The target is a bacterial cobalamin adenosyltransferase.

Target sequence: MLYQKYALTQSLALKILEAVTNKAKEFGIKINAAIVDEGANLKAFIRMDEAALLSSDIAQNKAYTAAAFGKPTHEWYPMIKDEPALLTGIVHTDKLVVFGGGIPLIYNSIIVGGIGVSGGSAIEDVQCAEAGAKVFEQYAYLNL

Starting minibinder sequence: HSQEEMEDALLRILAPWFEEHIRHAVENGIDYEQVRDNQIAIMQRLYGDNFTDEFFERMRALMDEIYERVAREYEERHH

Backbone model:
Amino acid sequence: MLYQKYALTQSLALKILEAVTNKAKEFGIKINAAIVDEGANLKAFIRMDEAALLSSDIAQNKAYTAAAFGKPTHEWYPMIKDEPALLTGIVHTDKLVVFGGGIPLIYNSIIVGGIGVSGGSAIEDVQCAEAGAKVFEQYAYLNL
Amino acid sequence: HSQEEMEDALLRILAPWFEEHIRHAVENGIDYEQVRDNQIAIMQRLYGDNFTDEFFERMRALMDEIYERVAREYEERHH
């Protein structure tokens, strides 16, 4: 028995990264950005020239977390701040990041991937990732 | 804090997130089993070693329970 699924294309992943890096340029920051696919595998990645190498893993982990849970990574802290077991336990969960810069890519309630951005402030990382998510929405819902 | 306490708390915060996605799927005629299986598969791939098998069983049961309630409410409104 076979079923169809939505898969993020290379072409769309690259358009997303272009929007992300263009937003980073508007802020005058250097970032790492990652796109993960529907299988939670790295699909595309870019490190802007002069971006910190240490932000590379963080960007990827934000993308993984957003794809896994279907929620932006900045939405975690308000939900868990009064849950001591989560606050202390989550630090032991590999690849799970609970601060801003990760946004899921969702089409018709199906998670098709995630974006992760690291290298600016928390707000800048979120806004860069949002620029990418907007491109995803334009192409996914216009069926381009 | 124990693994069990962390997993209990995690399921508690995930429930409203699952309900949002499941309601959208029901309202738009999207296959619930595909939504559920997609969510579980991604989490198991990334975190299968971080959470217990019982956690994933409980997560599936939670999603099925939400779906049954949401689908029943939808059918009553459109009956």

All structures and binding effects described here come from computational prediction, and none is measured at the bench.

## Mutant 1: position 20

Our model suggests that Glu20 to Ser hinders recognition of the target. Glu20, on the binder's first helix, forms a salt bridge with target Lys71, while the short, neutral serine finds no lasting partner. Removing a negative charge beside the lysine is the likely cost. The starting design remains the incumbent.

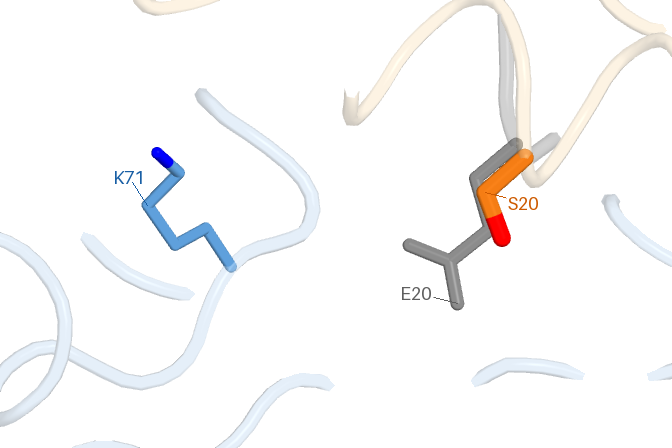
Glu20 to Ser beside target Lys71, with the old side chain in gray, the new one in orange and the target in blue. Dashes in these pictures mark polar contacts in a single prediction; the description keeps to bonds found in a majority of the models.

## Mutant 2: positions 6 and 17

The model suggests that Met6 to Phe with Trp17 to Met leaves affinity lower than before. Phe6 keeps target Leu86 and Gly89 but loses Ala85. Trp17 lies against target Lys71, Trp76 and Met79, whereas Met17 only grazes Phe69 and Lys71. The missing indole ring is a plausible cause, though the two effects are not separated. Neither substitution is kept.

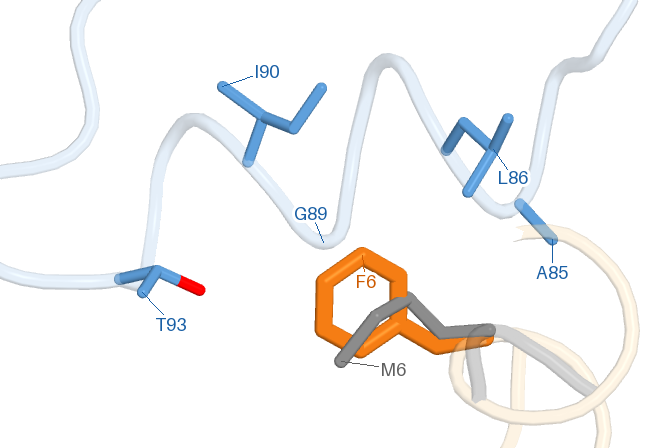
Met6 to Phe near target Ala85, Leu86 and Gly89.

## Mutant 3: position 14

Leu14 to Ile appears inconsequential for predicted binding. Either isomer rests against target Phe69 from the first helix, and binder Leu10 now reaches that ring too. The contact seems indifferent to where this side chain branches. The incumbent stands.

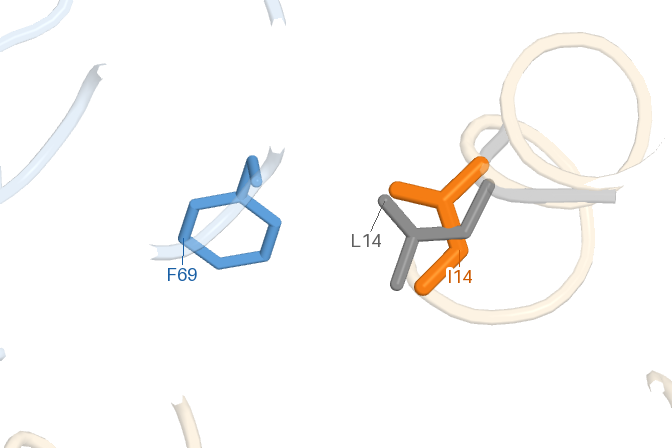
Leu14 to Ile beside target Phe69.

## Mutant 4: positions 20 and 50

We try Glu20 to Leu with Asn50 to Glu; binding drops sharply, per model. Leucine gives up the salt bridge to target Lys71, while position 50, on the second helix, still meets target Thr93. Binder Trp17 also loses target Trp76, and binder His21 loses its hydrogen bond to the target's Gly70 backbone. The lost charge probably contributes, but Glu50 may share the blame. Both are discarded.

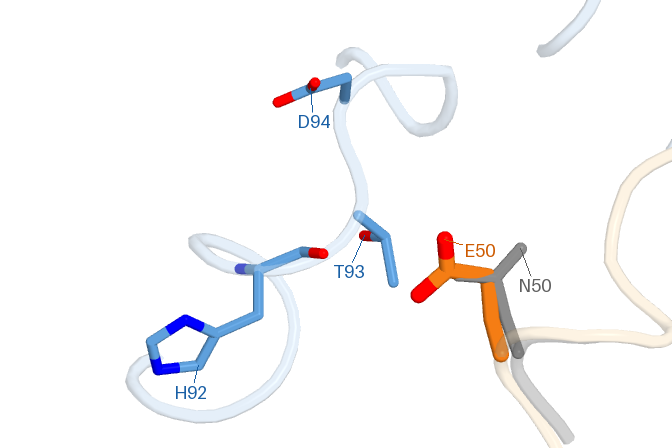
Asn50 to Glu near target His92, Thr93 and Asp94.

## Mutant 5: position 17

Our model suggests that Trp17 to Phe hinders recognition. The smaller ring retains target Lys71 but no longer reaches Trp76 or Met79, and binder His21 again loses its bond to target Gly70. Aromatic character alone seems insufficient, as the site apparently needs the breadth of tryptophan. Trp17 stays.

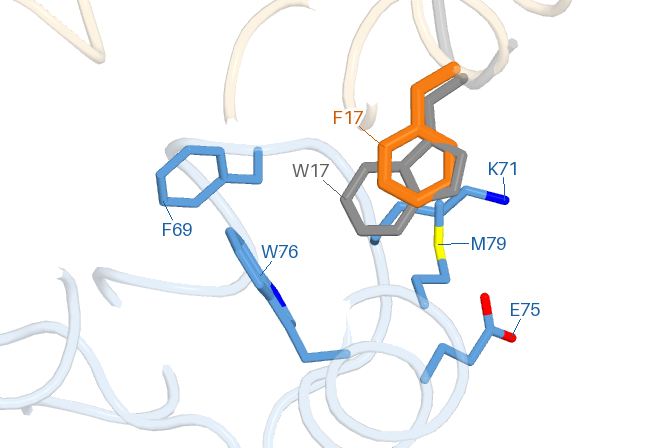
Trp17 to Phe among target Lys71, Trp76 and Met79.

## Mutant 6: position 12

The model suggests that Arg12 to Asp lowers affinity for the target. Arginine reaches from the first helix to form a salt bridge with target Glu83. Aspartate makes no stable contact and may repel that glutamate. The bond from binder His21 to target Gly70 also disappears. We keep Arg12.

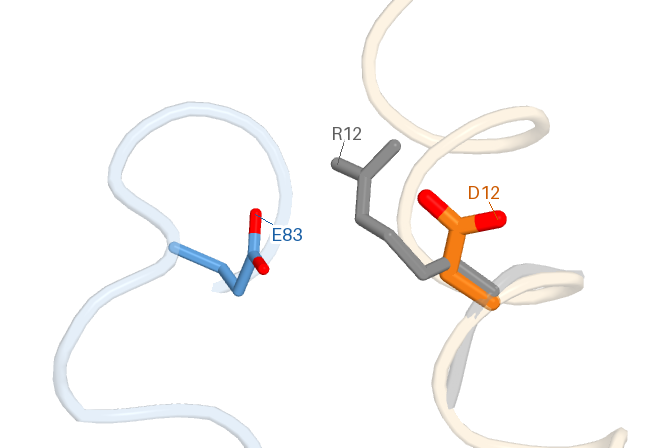
Arg12 to Asp beside target Glu83.

## Mutant 7: position 42

Ile42 to Met appears beneficial to predicted binding. On the second helix, isoleucine touches target Ala68 and Ile111; methionine keeps Ile111 and trades Ala68 for Ala40 and Ala67. Nearby, binder Asn38 gains target Ile110, and binder Arg45 settles against target Gly39 and Ala40. A longer, flexible chain probably fits better among these small residues. This mutant becomes the incumbent.

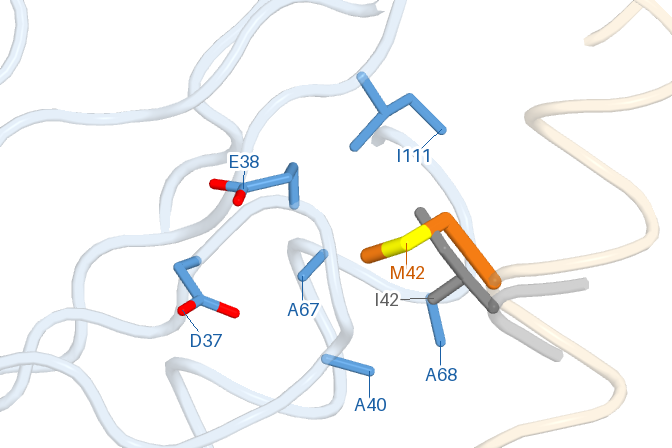
Ile42 to Met among target Ala40, Ala67, Ala68 and Ile111.

## Mutant 8: positions 5 and 10

We try Glu5 to Asp with Leu10 to Ser; modelled binding falls steeply. Position 5 only brushes target Ala85 with either acid. Leu10 sits in a hydrophobic patch of target Phe69, Trp76 and Leu86, of which serine just skims Leu86. Vacating that patch is the likelier cause, although it is not tested alone. The incumbent is unchanged.

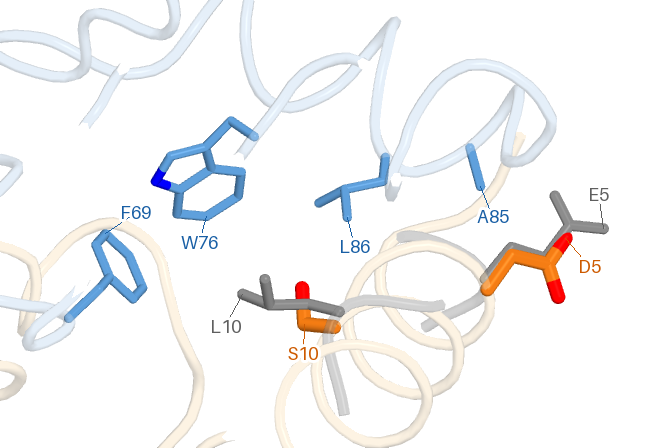
Leu10 to Ser and Glu5 to Asp near target Phe69, Trp76, Ala85 and Leu86.

## Mutant 9: position 5

Our model suggests that Glu5 to Arg has little effect on recognition. Both residues make only glancing contact with target Ala85, which may explain why reversing the charge is tolerated. Binder His1 lets go of target Pro84 and Ala85 at no evident cost. Glu5 stays.

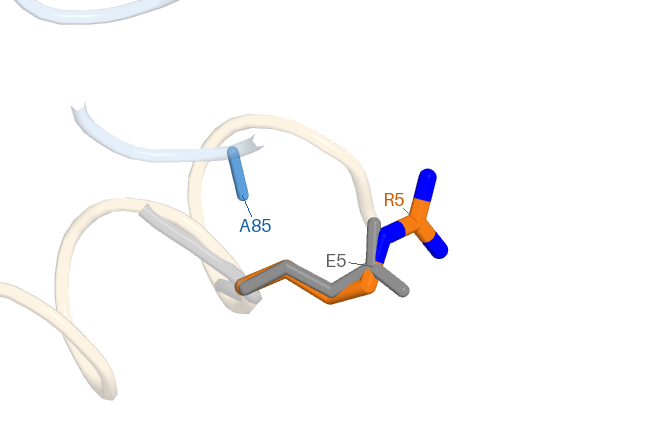
Glu5 to Arg beside target Ala85.

## Mutant 10: position 46

The model suggests that Leu46 to Val leaves affinity higher than before. This second-helix position keeps target Tyr64 and Ala68 but releases Ala40. Binder Met42 gains target Glu38 and binder Trp17 gains target Met79, while some contacts elsewhere lapse. A smaller side chain may let its neighbours seat better, though the contacts do not settle this. Val46 joins Met42 in the incumbent.

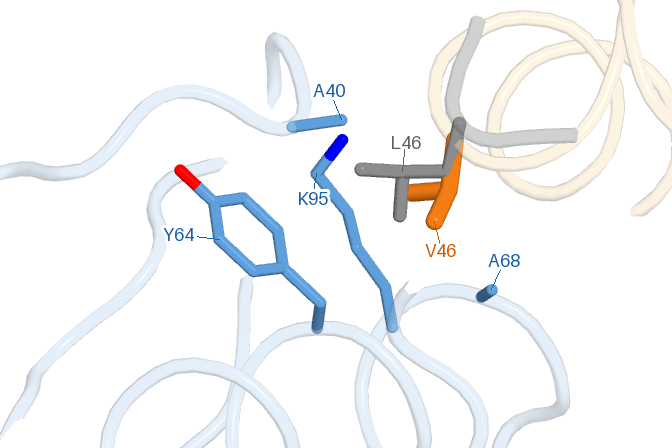
Leu46 to Val near target Ala40, Tyr64 and Ala68.

## Mutant 11: positions 1 and 46

His1 to Phe with Val46 to Phe appears detrimental to predicted binding. The binder's terminal residue touches target Pro84 and Ala85 as before. Phe46 adds target Val36, Ala40 and Ala67 and a backbone hydrogen bond to Tyr64, but binder Met42 and Arg45 lose Ala40, and binder Met43 loses target Ala68. The ring may crowd out its neighbours, although Phe1 could also contribute. Neither is carried forward.

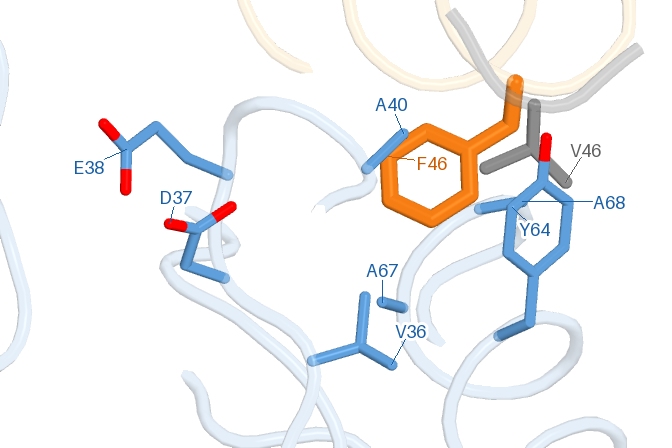
Val46 to Phe among target Val36, Ala40, Tyr64, Ala67 and Ala68.

## Mutant 12: positions 16 and 47

We try Pro16 to Val with Tyr47 to Phe; binding rises, per model. Valine leans on target Met79, which proline hardly reaches, and restores a backbone NH that may steady the first helix. Phe47 replaces tyrosine's hydrogen bond to target Thr65 with a nonpolar contact and retains Ala68, Phe69, Thr93, Lys95 and Leu96. Either substitution could account for the gain, and both enter the incumbent.

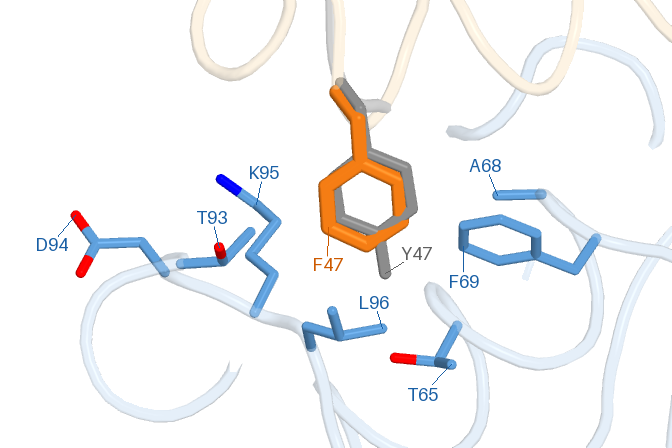
Tyr47 to Phe among target Thr65, Phe69, Thr93, Lys95 and Leu96.

## Mutant 13: positions 38 and 42

Our model suggests that Asn38 to Pro with Met42 to Val severely hinders recognition. Asn38 lies along target Ile110 and Ile111 and hydrogen bonds to the latter's backbone; proline touches target Tyr3 instead. Val42 meets target Ala67 and Ala68 but loses Glu38, Ala40 and Ile111, and binder Arg45 leaves target Gly39 and Ala40. Proline may distort the second helix while valine underfills its site. Both are rejected.

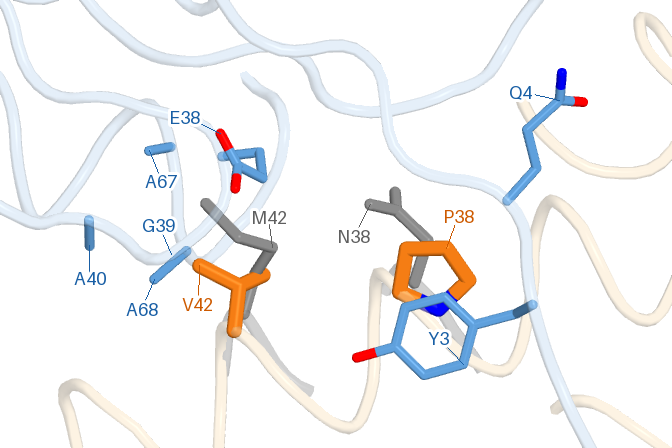
Met42 to Val and Asn38 to Pro near target Tyr3, Ala40, Ala67 and Ala68.

## Mutant 14: positions 1 and 45

The model suggests that His1 to Lys with Arg45 to Leu leaves affinity about where it was. Lys1 loses target Pro84 and Ala85, while Leu45 covers target Gly39 and Ala40 as arginine does. Position 45 therefore seems to work through its carbon chain more than its charge. The incumbent stands.

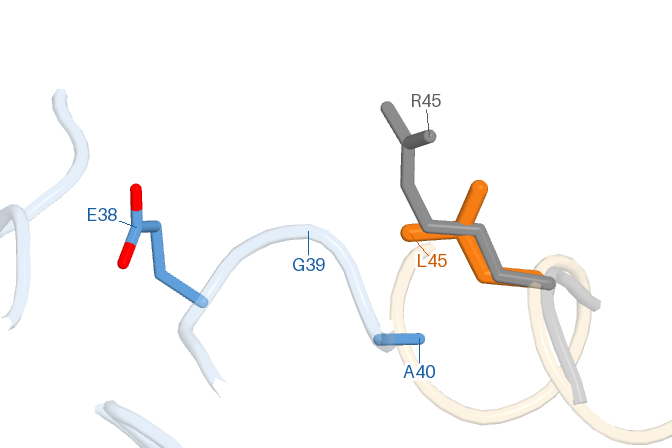
Arg45 to Leu beside target Glu38, Gly39 and Ala40.

## Mutant 15: position 16

Val16 to Ile appears inconsequential for computed binding. Both side chains rest on target Met79, and the extra carbon finds no new partner, so valine seems large enough. We retain Val16.

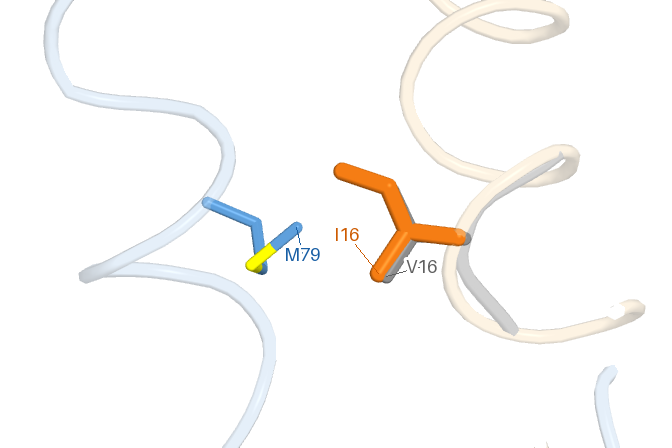
Val16 to Ile beside target Met79.

## Mutant 16: position 20

We try Glu20 to Asp; binding holds roughly steady, per model. The shorter acid loses the salt bridge to target Lys71, so that bridge alone cannot explain the serine result. A nearby negative charge may suffice, although the serine and leucine mutants come from an earlier incumbent. Glu20 stays.

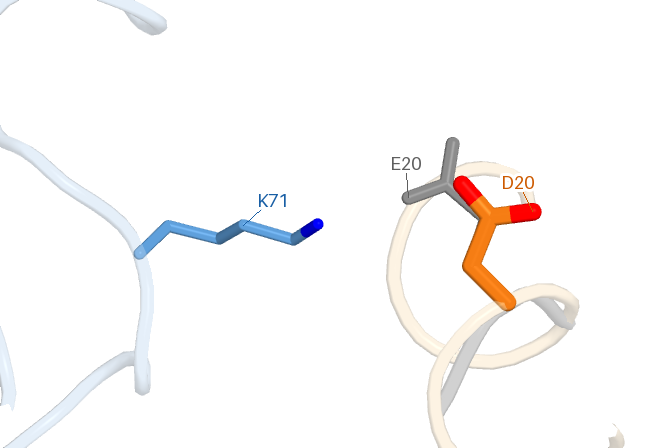
Glu20 to Asp beside target Lys71.

## Mutant 17: position 6

Our model suggests that Met6 to Ile scarcely affects recognition. Early in the first helix, isoleucine keeps target Ala85 and exchanges Leu86 for Gly89, while binder Leu10 shifts from target Leu86 to Ile90. These hydrophobic trades plausibly cancel out. The substitution is not adopted.

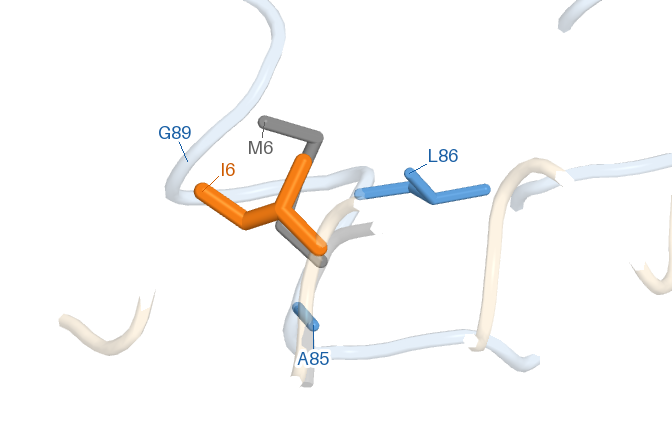
Met6 to Ile near target Ala85, Leu86 and Gly89.

## Mutant 18: position 13

The model suggests that Ile13 to Leu leaves affinity much the same. Isoleucine contacts target Met79 and Ile80; leucine keeps Met79 and swaps Ile80 for Trp76 and Leu86. This broad nonpolar surface seems to accept either shape. Ile13 remains.

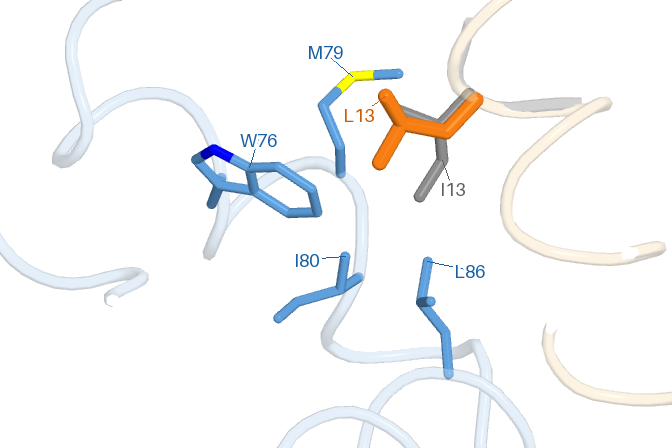
Ile13 to Leu among target Trp76, Met79, Ile80 and Leu86.

## Mutant 19: position 5

Glu5 to Pro appears to make little difference to predicted binding. Contact with target Ala85 stays marginal, and binder His1 again releases target Pro84 and Ala85. Proline is probably tolerated because it sits near the start of the helix. The incumbent is unchanged.

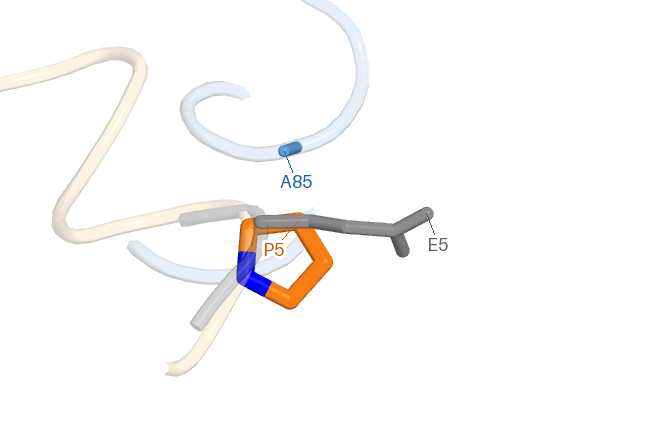
Glu5 to Pro beside target Ala85.

## The resulting design

The best design is mutant 12, which carries Pro16 to Val, Ile42 to Met, Leu46 to Val and Tyr47 to Phe. It is predicted to bind far better than the start, and its interface is modelled with confidence.

Final sequence: HSQEEMEDALLRILAVWFEEHIRHAVENGIDYEQVRDNQIAMMQRVFGDNFTDEFFERMRALMDEIYERVAREYEERHH

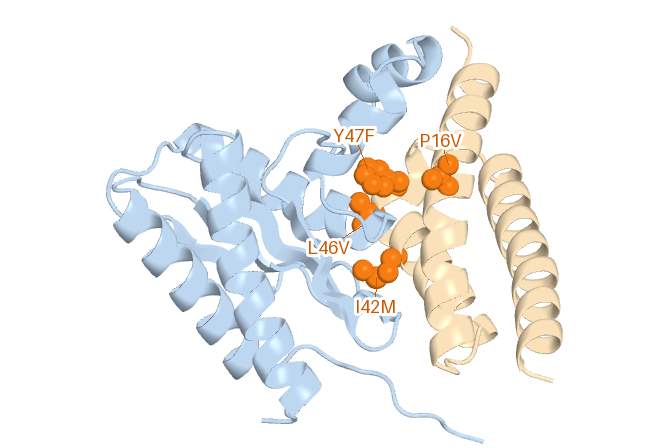
The final complex, with the target in pale blue, the binder in pale orange and the side chains that differ from the start as orange spheres.

## What this target wants

On the binder's first helix, the predictions favor a hydrophobic face against target Phe69, Trp76, Met79 and Leu86: tryptophan at 17, leucine at 10, leucine or isoleucine at 13 and 14, and valine or isoleucine at 16. Complementary charges flank it, with arginine at 12 for target Glu83 and an acid at 20 near target Lys71.

On the second helix, they favor flexible methionine at 42 between target Ala40, Ala67 and Ile111, and compact valine at 46 against target Tyr64 and Ala68. Phenylalanine at 47 beside target Phe69 and Leu96, and asparagine at 38 bonded to the target's Ile111 backbone, also look suitable, though both rest on paired substitutions. Binder positions 1, 5, 6 and 45 tolerate some change.

The predictions argue against shrinking binder Trp17, reversing the charge at 12 or neutralizing position 20. With less certainty, because these come from double mutants, they also disfavor a small polar residue at 10, proline at 38, valine at 42 and a bulky ring at 46.